Researcher: Which surface of the target, a DUF4398 domain-containing protein from Pseudomonas, does the starting nanobody cover? Both chains are numbered sequentially from their first residue as shown.
Target sequence: MNIQRITSRARFSVGTLVIAAALSACAGAPIPDQQVSLSKDVVNRAVSAEAPQYAPLEMQAAQDKMFLIERALGEKNYPQARLLAEQIEVDANLAERKARTLK
Starting nanobody: QVQLQESGGGLVQAGGSLRLSCAASGTTFSSRWTGWYRQAPGKEREFVATIGSGGFTFYADSVKGRFTISRDNAKNTVYLQMNSLKPEDTAVYYCAVPVGSPPGGNYWGQGTQVTVSS

Predicted starting complex, target first:
């Protein structure tokens, strides 16, 4: 099988281009100010619906992530801050629904 | 038993300021979400402000920028600083702490009257 001696240079060149593109995308991660602001609004709606009273576990999970988001922003770990903001929205939306149902 | 006691209410002219206090026994505010609510005559009780167990603060739109909730953990006391008061802020103000376990309900204070004259 003579084709098995294909030079590794072409394979390395393709792999290098893919790696370079991935690094460029990661280096451009924006500050997630809109997502963080939305997460705070969703928590505020949950609080206004009395979620701390009716859904204390979900509100605790949201609050714990609010502390983690402050740390991630301070470390300039913006992908993590965005992920945490999305998770807060899930927790707070669930908390609001539980509060409106149990009330 | 958890007991909450509000104080600091009174009569004030429009544009004036008051600071309400809520002292607790039988629980600690540092471990609890704590809220201020108000009820005007003939109206349902409405949310005013809350401070989470971790210290994050939340406000009703009608009071944002005028009211500030804070907590002094050493005194086991929560405060509501009310600035730029308007006649529509006239109400009995209550502090509340969730019962916790089981979920549902609040412990309520007796309330403190705030009257804002024009």
């Amino acid at each position: 099988m003579n084709i098995q001696r294909i030079t590794s240079r072409a394979r390395f060149s393709v792999g290098t281009l893919v790696i370079a593109a991935a690094l460029s995308a990661c280096a451009g991660a924006p500050i997630p100010d809109q997502q963080v602001s939305l997460s705070k609004d969703v928590v505020n709606r949950a609080v206004s619906a009395e979620a701390p009273q009716y859904a204390p576990l979900e509100m605790q999970a949201a609050q714990d992530k609010m502390f983690l988001i402050e740390r991630a922003l301070g470390e300039k770990n913006y992908p993590q801050a965005r992920l945490l903001a999305e998770q807060i929205e899930v927790d707070a939306n669930l908390a609001e629904r539980k509060a409106r149902t149990l009330k | 038993q958890v007991q909450l006691q509000e104080s600091g209410g009174g009569l004030v002219q429009a544009g004036g300021s008051l600071r309400l206090s809520c002292a607790a026994s039988g629980t600690t505010f540092s471990s609890r979400w704590t809220g201020w609510y108000r009820q005007a005559p003939g109206k349902e009780r409405e949310f005013v402000a809350t401070i989470g167990s971790g210290g994050f603060t939340f406000y009703a739109d009608s009071v944002k920028g005028r009211f500030t909730i804070s907590r002094d953990n050493a005194k086991n006391t929560v405060y509501l600083q009310m600035n730029s008061l308007k006649p529509e802020d006239t109400a009995v103000y209550y502090c509340a702490v969730p019962v916790g376990s089981p979920p549902g309900g609040n412990y309520w204070g007796q309330g403190t009257q705030v009257t804002v004259s024009s």

Modeller: It covers a mostly helical patch. One part is greasy: Val43, Val47, Pro52, Pro56, Met59, Met66 and Phe67. Threaded through it are polar residues, chiefly Gln53 and Gln63. On the binder, Trp33 in CDR1 lies across Val47, Pro52, Met59 and Gln63. In CDR2, Phe56 covers Gln63, Met66, Phe67 and Glu70, while Phe58 covers Val43, Asn44, Val47 and Met66. CDR3 sits over Pro52, Gln53 and Pro56. None of this is measured: the structures are predicted, and the binding outcomes are judged from how those predicted interfaces score.

Researcher: Take the starting design as the reference. The first variant has three changes in CDR2: serine in place of Thr50, phenylalanine in place of Gly54 and arginine in place of Phe58. How does it fare?

Modeller: Predicted affinity is far lower, so the reference stays. Phe58 rests on Val43 and Val47, and Thr50 also touches Val47, while Gly54 gives a backbone hydrogen bond to Gln63. The variant has no reliable predicted placement. Putting a charge on that greasy surface is a likely cost, though the three changes can't be separated.

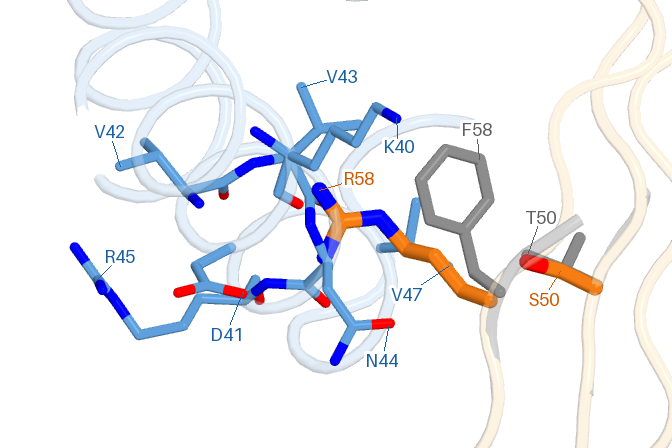
Arginine in place of Phe58 and serine in place of Thr50, laid onto the earlier pose, with the old side chains gray, the new ones orange and target residues including Val43, Asn44 and Val47 blue. Throughout, dashed lines are the polar contacts of just the one model drawn; some don't hold up in repeat predictions, and the text doesn't count them.

Researcher: Next is a single change in CDR3, serine in place of Gly104. What happens?

Modeller: It is expected to hurt badly, and the reference is unchanged. Gly104 and the target's Gln53 share a hydrogen bond, backbone to backbone. With serine, the model no longer settles on a binding pose. Even a small side chain may be too much at this close contact.

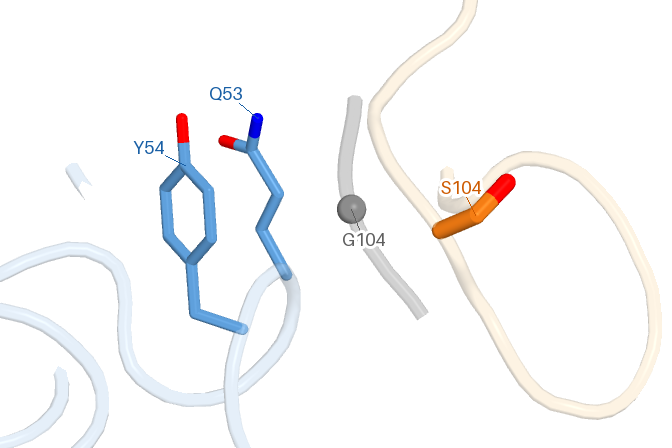
Serine in place of Gly104, laid onto the earlier pose, near the target's Gln53 and Tyr54.

Researcher: The third variant has threonine in place of Ser53 and leucine in place of Tyr59, both in or beside CDR2, plus leucine in place of Pro103 and tyrosine in place of Asn106 in CDR3. Does it beat the reference?

Modeller: No, it falls far behind in the prediction. Ser53 hydrogen-bonds to Gln63 through both backbone and side chain, Asn106 bonds to and rests on Gln53, and Pro103 touches Pro56. Tyr59 has only a marginal contact with Asn44. The variant's pose is too uncertain to read. Tyrosine is much larger than Asn106 and may not fit, but no single change can be blamed.

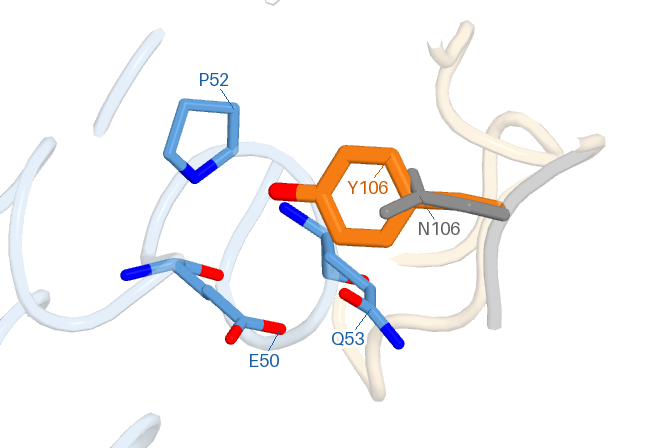
Tyrosine in place of Asn106, laid onto the earlier pose, near the target's Glu50, Pro52 and Gln53.

Researcher: Now methionine in place of Trp33 in CDR1, leucine in place of Phe56 in CDR2 and isoleucine in place of Pro98 in CDR3. What is the outcome?

Modeller: The modelled interaction gets much weaker, and the starting design remains the reference. Trp33 spans four target residues, Phe56 another four, and Pro98 sits on Pro52 and Gln53. No dependable interface is predicted after the changes. Losing tryptophan's broad aromatic surface is a plausible reason, but the variant doesn't isolate it.

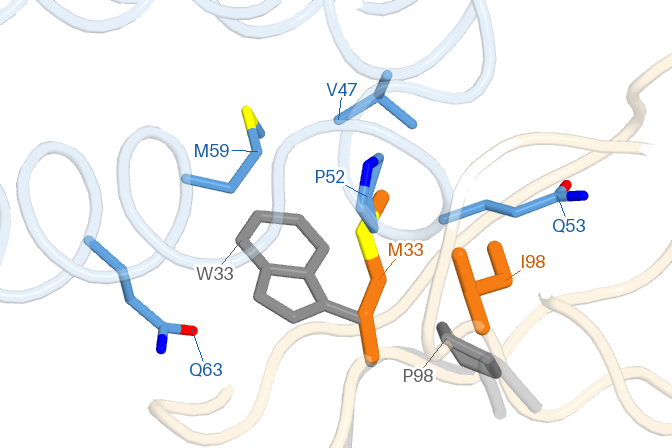
Methionine in place of Trp33 and isoleucine in place of Pro98, laid onto the earlier pose, near target residues including Val47, Pro52 and Gln63.

Researcher: The fifth variant puts glutamate in place of Ser53 and serine in place of Phe58 in CDR2, with histidine in place of Gly104 and isoleucine in place of Asn106 in CDR3. How does that compare?

Modeller: It underperforms in silico by a wide margin. Again the binder isn't placed with confidence, so the new contacts can't be described. Serine is small and polar, and probably can't replace the greasy cover Phe58 gives Val43, Val47 and Met66. The other three changes may contribute too.

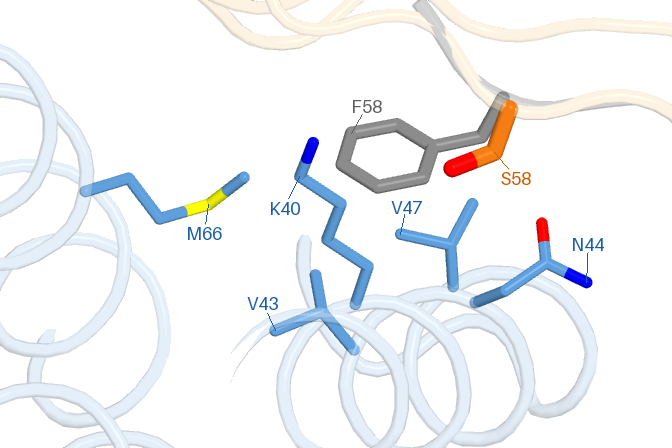
Serine in place of Phe58, laid onto the earlier pose, near target residues including Val43, Val47 and Met66.

Researcher: Against the same reference, consider alanine in place of Gly54 in CDR2 with glutamine in place of Asn106 in CDR3. Better or worse?

Modeller: Better: predicted affinity is higher, and this variant becomes the reference. Ala54 keeps the backbone bond to Gln63 and now also rests against it. Gln106 keeps both its hydrogen bond and its packing on Gln53. Nearby, Gly55 gains a backbone bond to Gln63, Pro98 moves from Pro52 to Pro56, and Pro103 reaches the target's Leu102. Ser53 loses its side-chain bond to Gln63 but keeps the backbone one. Alanine's extra methyl may help, though the pair shares the credit.

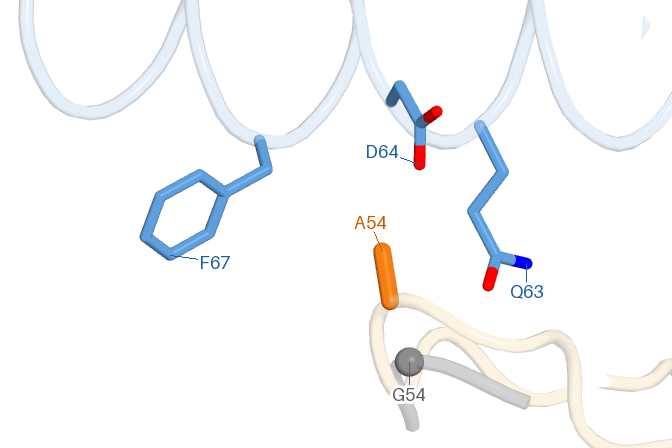
Alanine in place of Gly54, near the target's Gln63, Asp64 and Phe67.

Researcher: What if Ala54 goes back to glycine and Gln106 back to asparagine, with methionine in place of Phe56?

Modeller: That comes out far behind in the prediction, and the reference holds. The confident placement is lost. Two changes merely restore starting residues, which had a readable pose of their own, so the contacts don't explain why this combination falls so far.

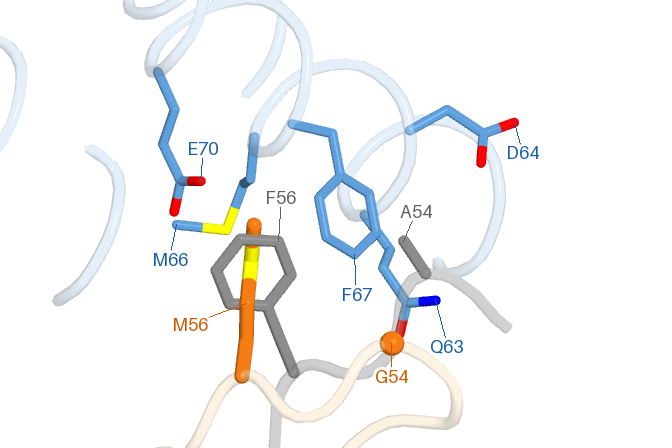
Methionine in place of Phe56 and glycine in place of Ala54, near target residues including Gln63, Met66 and Phe67.

Researcher: And glutamate in place of Phe56, on its own?

Modeller: It is expected to hurt severely. Phe56 lies over Gln63, Met66, Phe67 and Glu70, and with glutamate no trustworthy pose emerges. The likely reason is a negative charge placed among greasy side chains and close to another negative charge, the target's Glu70. Here the single change carries the whole effect.

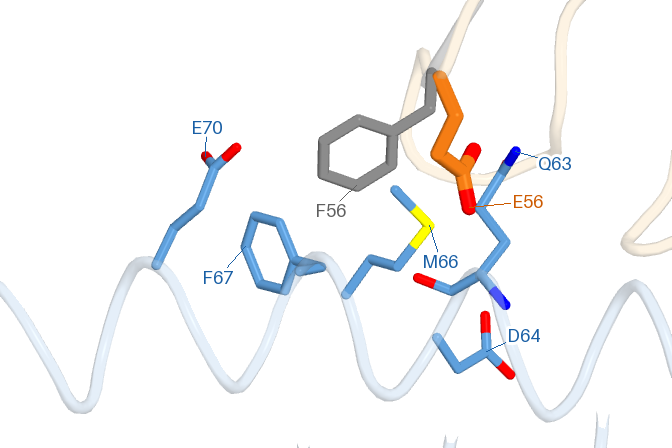
Glutamate in place of Phe56, laid onto the earlier pose, near target residues including Met66, Phe67 and Glu70.

Researcher: The next variant is also a single change in CDR2: histidine in place of Ser53. Where does it land?

Modeller: Ahead of the reference, which it replaces. The backbone bond to Gln63 survives, while the histidine packs on Gln60 and Gln63 and hydrogen-bonds to Asp64. A larger polar side chain probably makes better use of this polar edge than serine does.

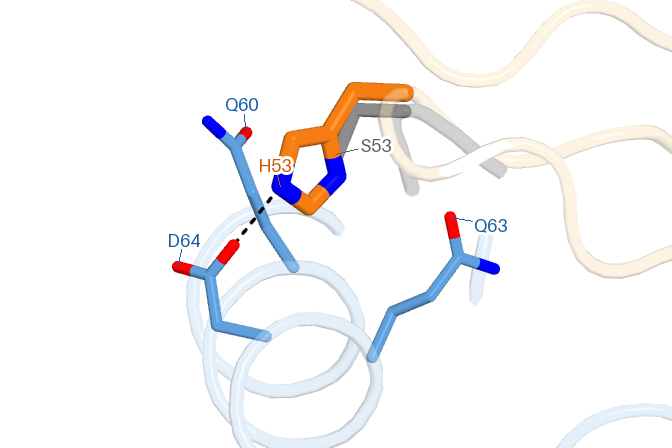
Histidine in place of Ser53, near the target's Gln60, Gln63 and Asp64.

Researcher: From there, take arginine in place of Phe56, isoleucine in place of Pro98 and leucine in place of Gly104. Does arginine's charge suit Glu70?

Modeller: Not visibly: the variant's predicted affinity is far lower, and the reference stands. Phe56, Pro98 on Pro56, and Gly104 with its backbone bond to Gln53 all lose their confident contacts. Since serine alone is costly at 104, the bulkier leucine is a natural suspect, but arginine and isoleucine aren't cleared.

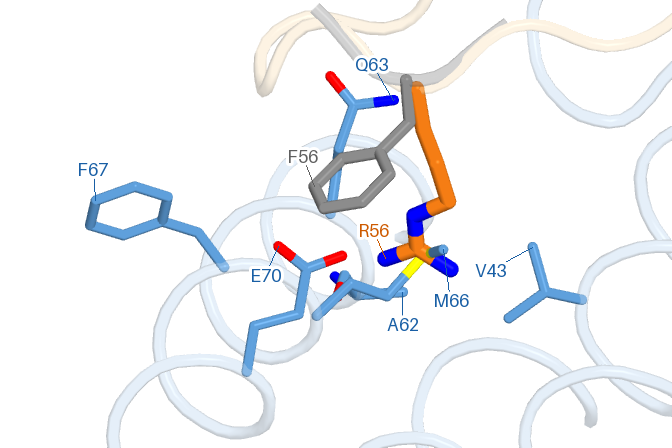
Arginine in place of Phe56, laid onto the earlier pose, near target residues including Gln63, Phe67 and Glu70.

Researcher: Then arginine in place of His53, glutamine in place of Ala54 and isoleucine in place of Phe56, all in CDR2, with methionine in place of Pro103 in CDR3?

Modeller: The modelled interaction weakens greatly, so nothing carries forward. His53, Ala54 and Phe56 all meet Gln63, and Pro103 rests on Leu102; none of these contacts can be confirmed afterwards. Glutamine may be too long where alanine lies snugly against Gln63, but four changes at once leave the cause open.

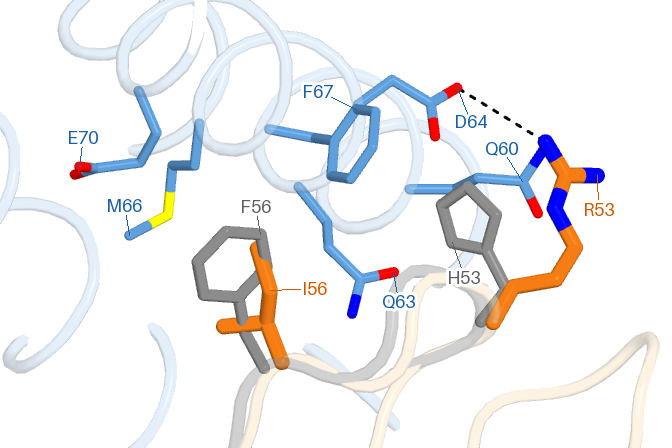
Arginine in place of His53 and isoleucine in place of Phe56, near target residues including Gln60, Gln63, Asp64 and Phe67.

Researcher: Another foursome: methionine in place of Phe56 and alanine in place of Thr57 in CDR2, tyrosine in place of Gly100 and lysine in place of Gly105 in CDR3. What does the prediction say?

Modeller: It outperforms the reference in silico and takes its place. Gly100 hardly meets the target, whereas Tyr100 packs on Pro56 and Leu57 and hydrogen-bonds to Gln60. Met56 still covers Gln63, Met66 and Phe67 and adds a backbone bond to Gln63, though contact with Glu70 goes. Trp33 gains Pro56 and Gln60; His53 loses its backbone bond to Gln63, and Phe58 its contact with Met66. Positions 57 and 105 have no steady target contact before or after. Tyrosine's new surface is the likeliest help, not a proven one.

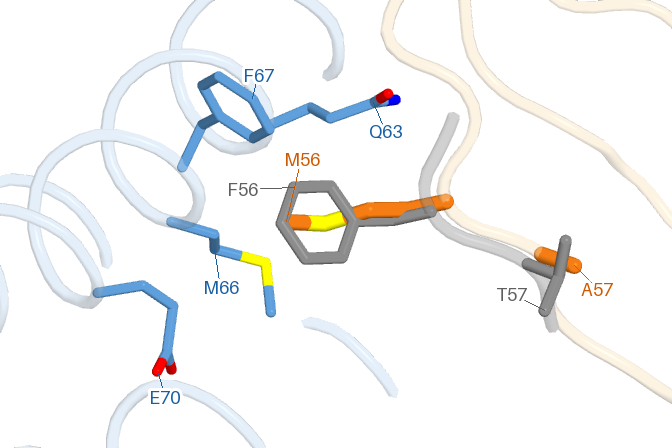
Methionine in place of Phe56 and alanine in place of Thr57, near the target's Gln63, Met66, Phe67 and Glu70.

Researcher: Now three glycines: in place of Ala54 in CDR2, and of Tyr100 and Ser101 in CDR3. What follows?

Modeller: A large drop in predicted affinity, with the reference retained. This time the pose is readable. Gly54 only grazes the target, and Gly100 has no steady contact. Trp33 also loses Gln60, His53 its packing on Gln63, and Gly55 its backbone bond to Gln63. Ser101 had no steady contact to lose. Removing tyrosine's side chain probably matters, but alanine's goes at the same time.

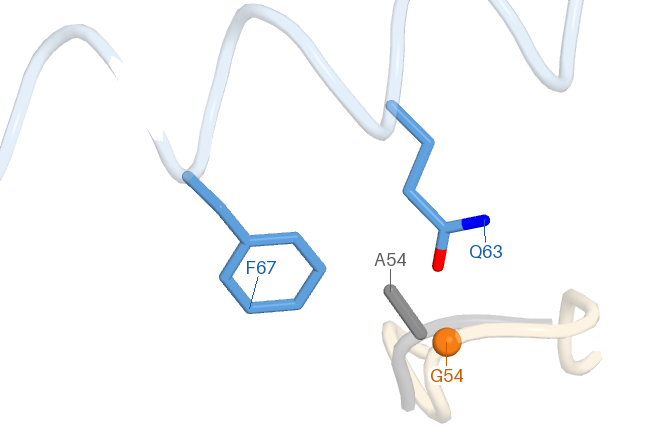
Glycine in place of Ala54, near the target's Gln63 and Phe67.

Researcher: Consider leucine in place of Phe29 and threonine in place of Ser31 in CDR1, with glycine in place of Pro103 in CDR3. Is that an improvement?

Modeller: Yes, it comes out ahead in the prediction and becomes the reference. The contacts don't give a clear reason. Position 29 has no steady contact either way, position 31 stays at the fringe of Gln60, and Gly103 gives up Leu102. Tyr37, in the framework, gains Glu50 and Gln53. Against that, Gly104 loses its backbone bond to Gln53, and Gln106 exchanges its earlier bond to Gln53 for one from its side chain to that residue's backbone.

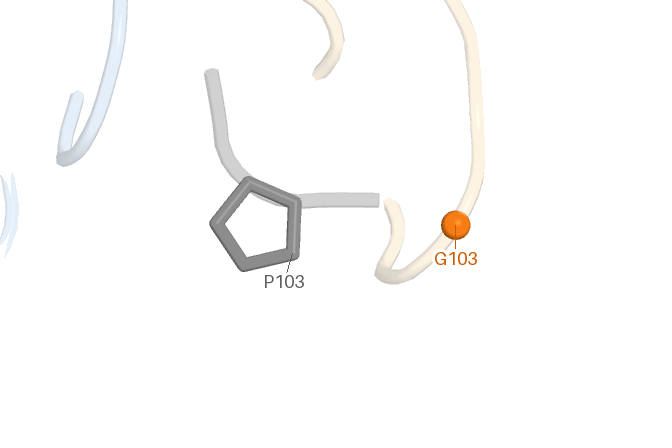
Glycine in place of Pro103, with the old binder laid onto the new pose and no target residue close enough to be drawn.

Researcher: A single change next: lysine in place of Gln106, not far from the target's Glu50. Does it help?

Modeller: It is expected to hurt, and by a lot. Yet Lys106 forms a salt bridge with Glu50 and still bonds to and packs on Gln53. The one listed loss elsewhere is Tyr37's packing on Gln53. These contacts don't account for so large a fall; a new salt bridge is no guarantee of a better prediction.

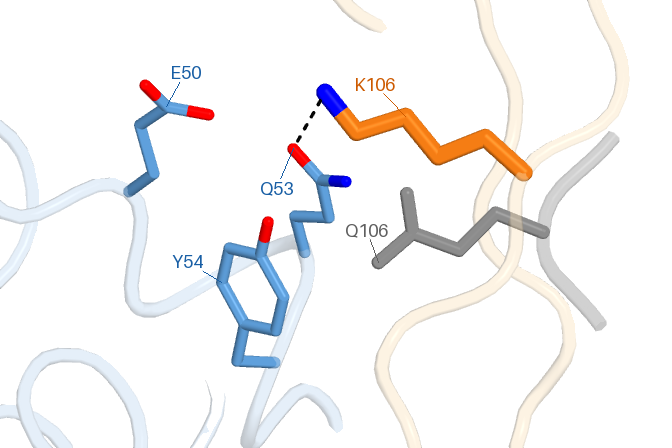
Lysine in place of Gln106, near the target's Glu50, Gln53 and Tyr54.

Researcher: How about leucine in place of Phe58 together with glycine in place of Tyr100?

Modeller: Far behind the reference, which stays. Phe58 packs on Val43 and Val47; Tyr100 packs on Pro56, Leu57 and Gln60 and bonds to Gln60. Afterwards the placement is unreliable. Both changes shrink a side chain at the interface, a plausible cause that can't be divided between them.

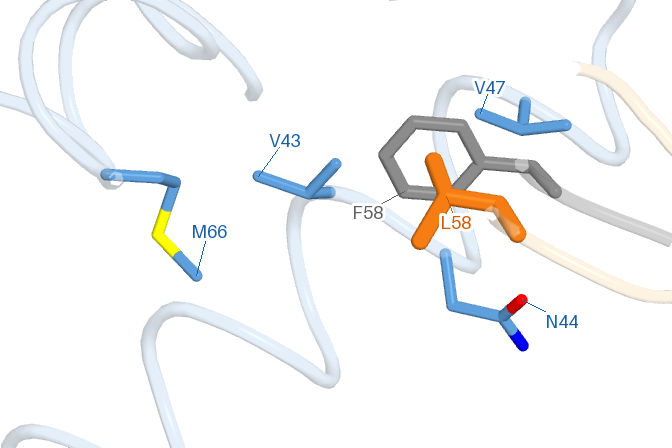
Leucine in place of Phe58, near the target's Val43, Asn44, Val47 and Met66.

Researcher: And leucine in place of Gly55, threonine in place of Met56, proline in place of Val97 and glycine in place of Pro98?

Modeller: Predicted affinity is much lower. Gly55 and Met56 both give backbone bonds to Gln63, Met56 also covers Met66 and Phe67, and Pro98 sits on Gln53 and Pro56. Val97 is marginal. No firm pose remains. Threonine is shorter and more polar than methionine, which may leave the greasy patch exposed, but the other changes could matter as much.

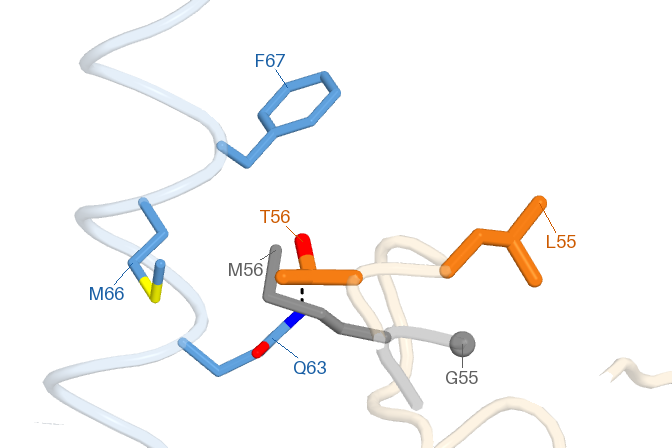
Threonine in place of Met56 and leucine in place of Gly55, near the target's Gln63, Met66 and Phe67.

Researcher: The last variant has one change, proline in place of Phe58. What becomes of it?

Modeller: It underperforms heavily in silico, and the reference is kept. Pro58 touches Asn44 and Val47 but not Val43. Trp33 shifts onto Val43 and Val47, giving up Pro56 and the side-chain bond to its backbone. Tyr37 loses Glu50, while Thr31 gains a backbone bond to Gln60. Proline probably offers too little surface to stand in for the aromatic ring.

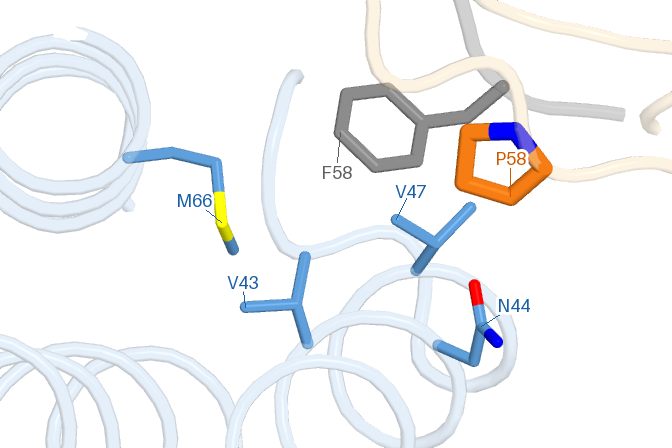
Proline in place of Phe58, near the target's Val43, Asn44, Val47 and Met66.

Researcher: So which design is best overall?

Modeller: The variant with Leu29, Thr31 and Gly103, which also carries the earlier gains: His53, Ala54, Met56, Ala57, Tyr100, Lys105 and Gln106. Its predicted affinity is far higher than the starting design's, and its modelled interface is confident.
Best design: QVQLQESGGGLVQAGGSLRLSCAASGTTLSTRWTGWYRQAPGKEREFVATIGHAGMAFYADSVKGRFTISRDNAKNTVYLQMNSLKPEDTAVYYCAVPVYSPGGKQYWGQGTQVTVSS

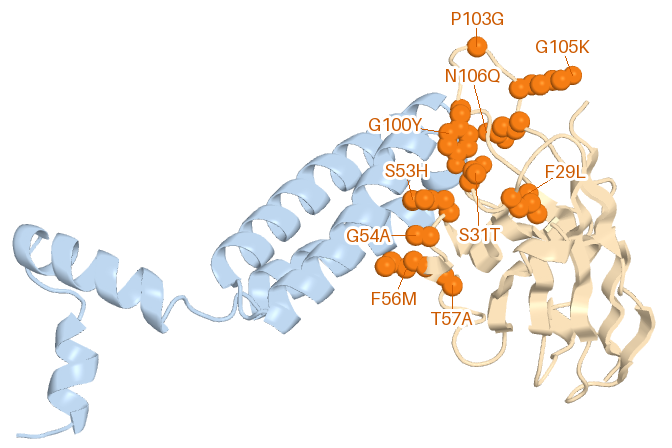
The whole final complex, with the target pale blue, the binder pale orange and the side chains that differ from the start shown as orange spheres.

Researcher: What does this target want from a binder?

Modeller: The predictions favor broad, greasy cover flanked by well-placed polar contacts. Position 58 wants phenylalanine over Val43 and Val47: proline alone is costly, and arginine, serine and leucine appear only in losing groups. Position 56 wants a large greasy side chain over Met66 and Phe67. Phenylalanine and methionine both occur in favored designs, though methionine also appears in one losing group; glutamate alone is strongly disfavored. Trp33 looks valuable for its reach, but its replacement is never isolated.

Around Gln60, Gln63 and Asp64, histidine at 53 is favored on its own evidence. Small alanine at 54 and tyrosine at 100 look helpful, with less certainty because their changes come in groups. Near Gln53, glutamine at 106 is preferred to lysine, and glycine at 104 to serine, even though glycine's own bond to Gln53 is absent from the final model. Keeping Gly55 and Pro98 is the cautious choice, since replacements occur only in losing groups.

What to avoid is charge at 56, lost aromatic surface at 58, any side chain at 104, and trust in a new salt bridge by itself. Whether the final design really binds remains unknown.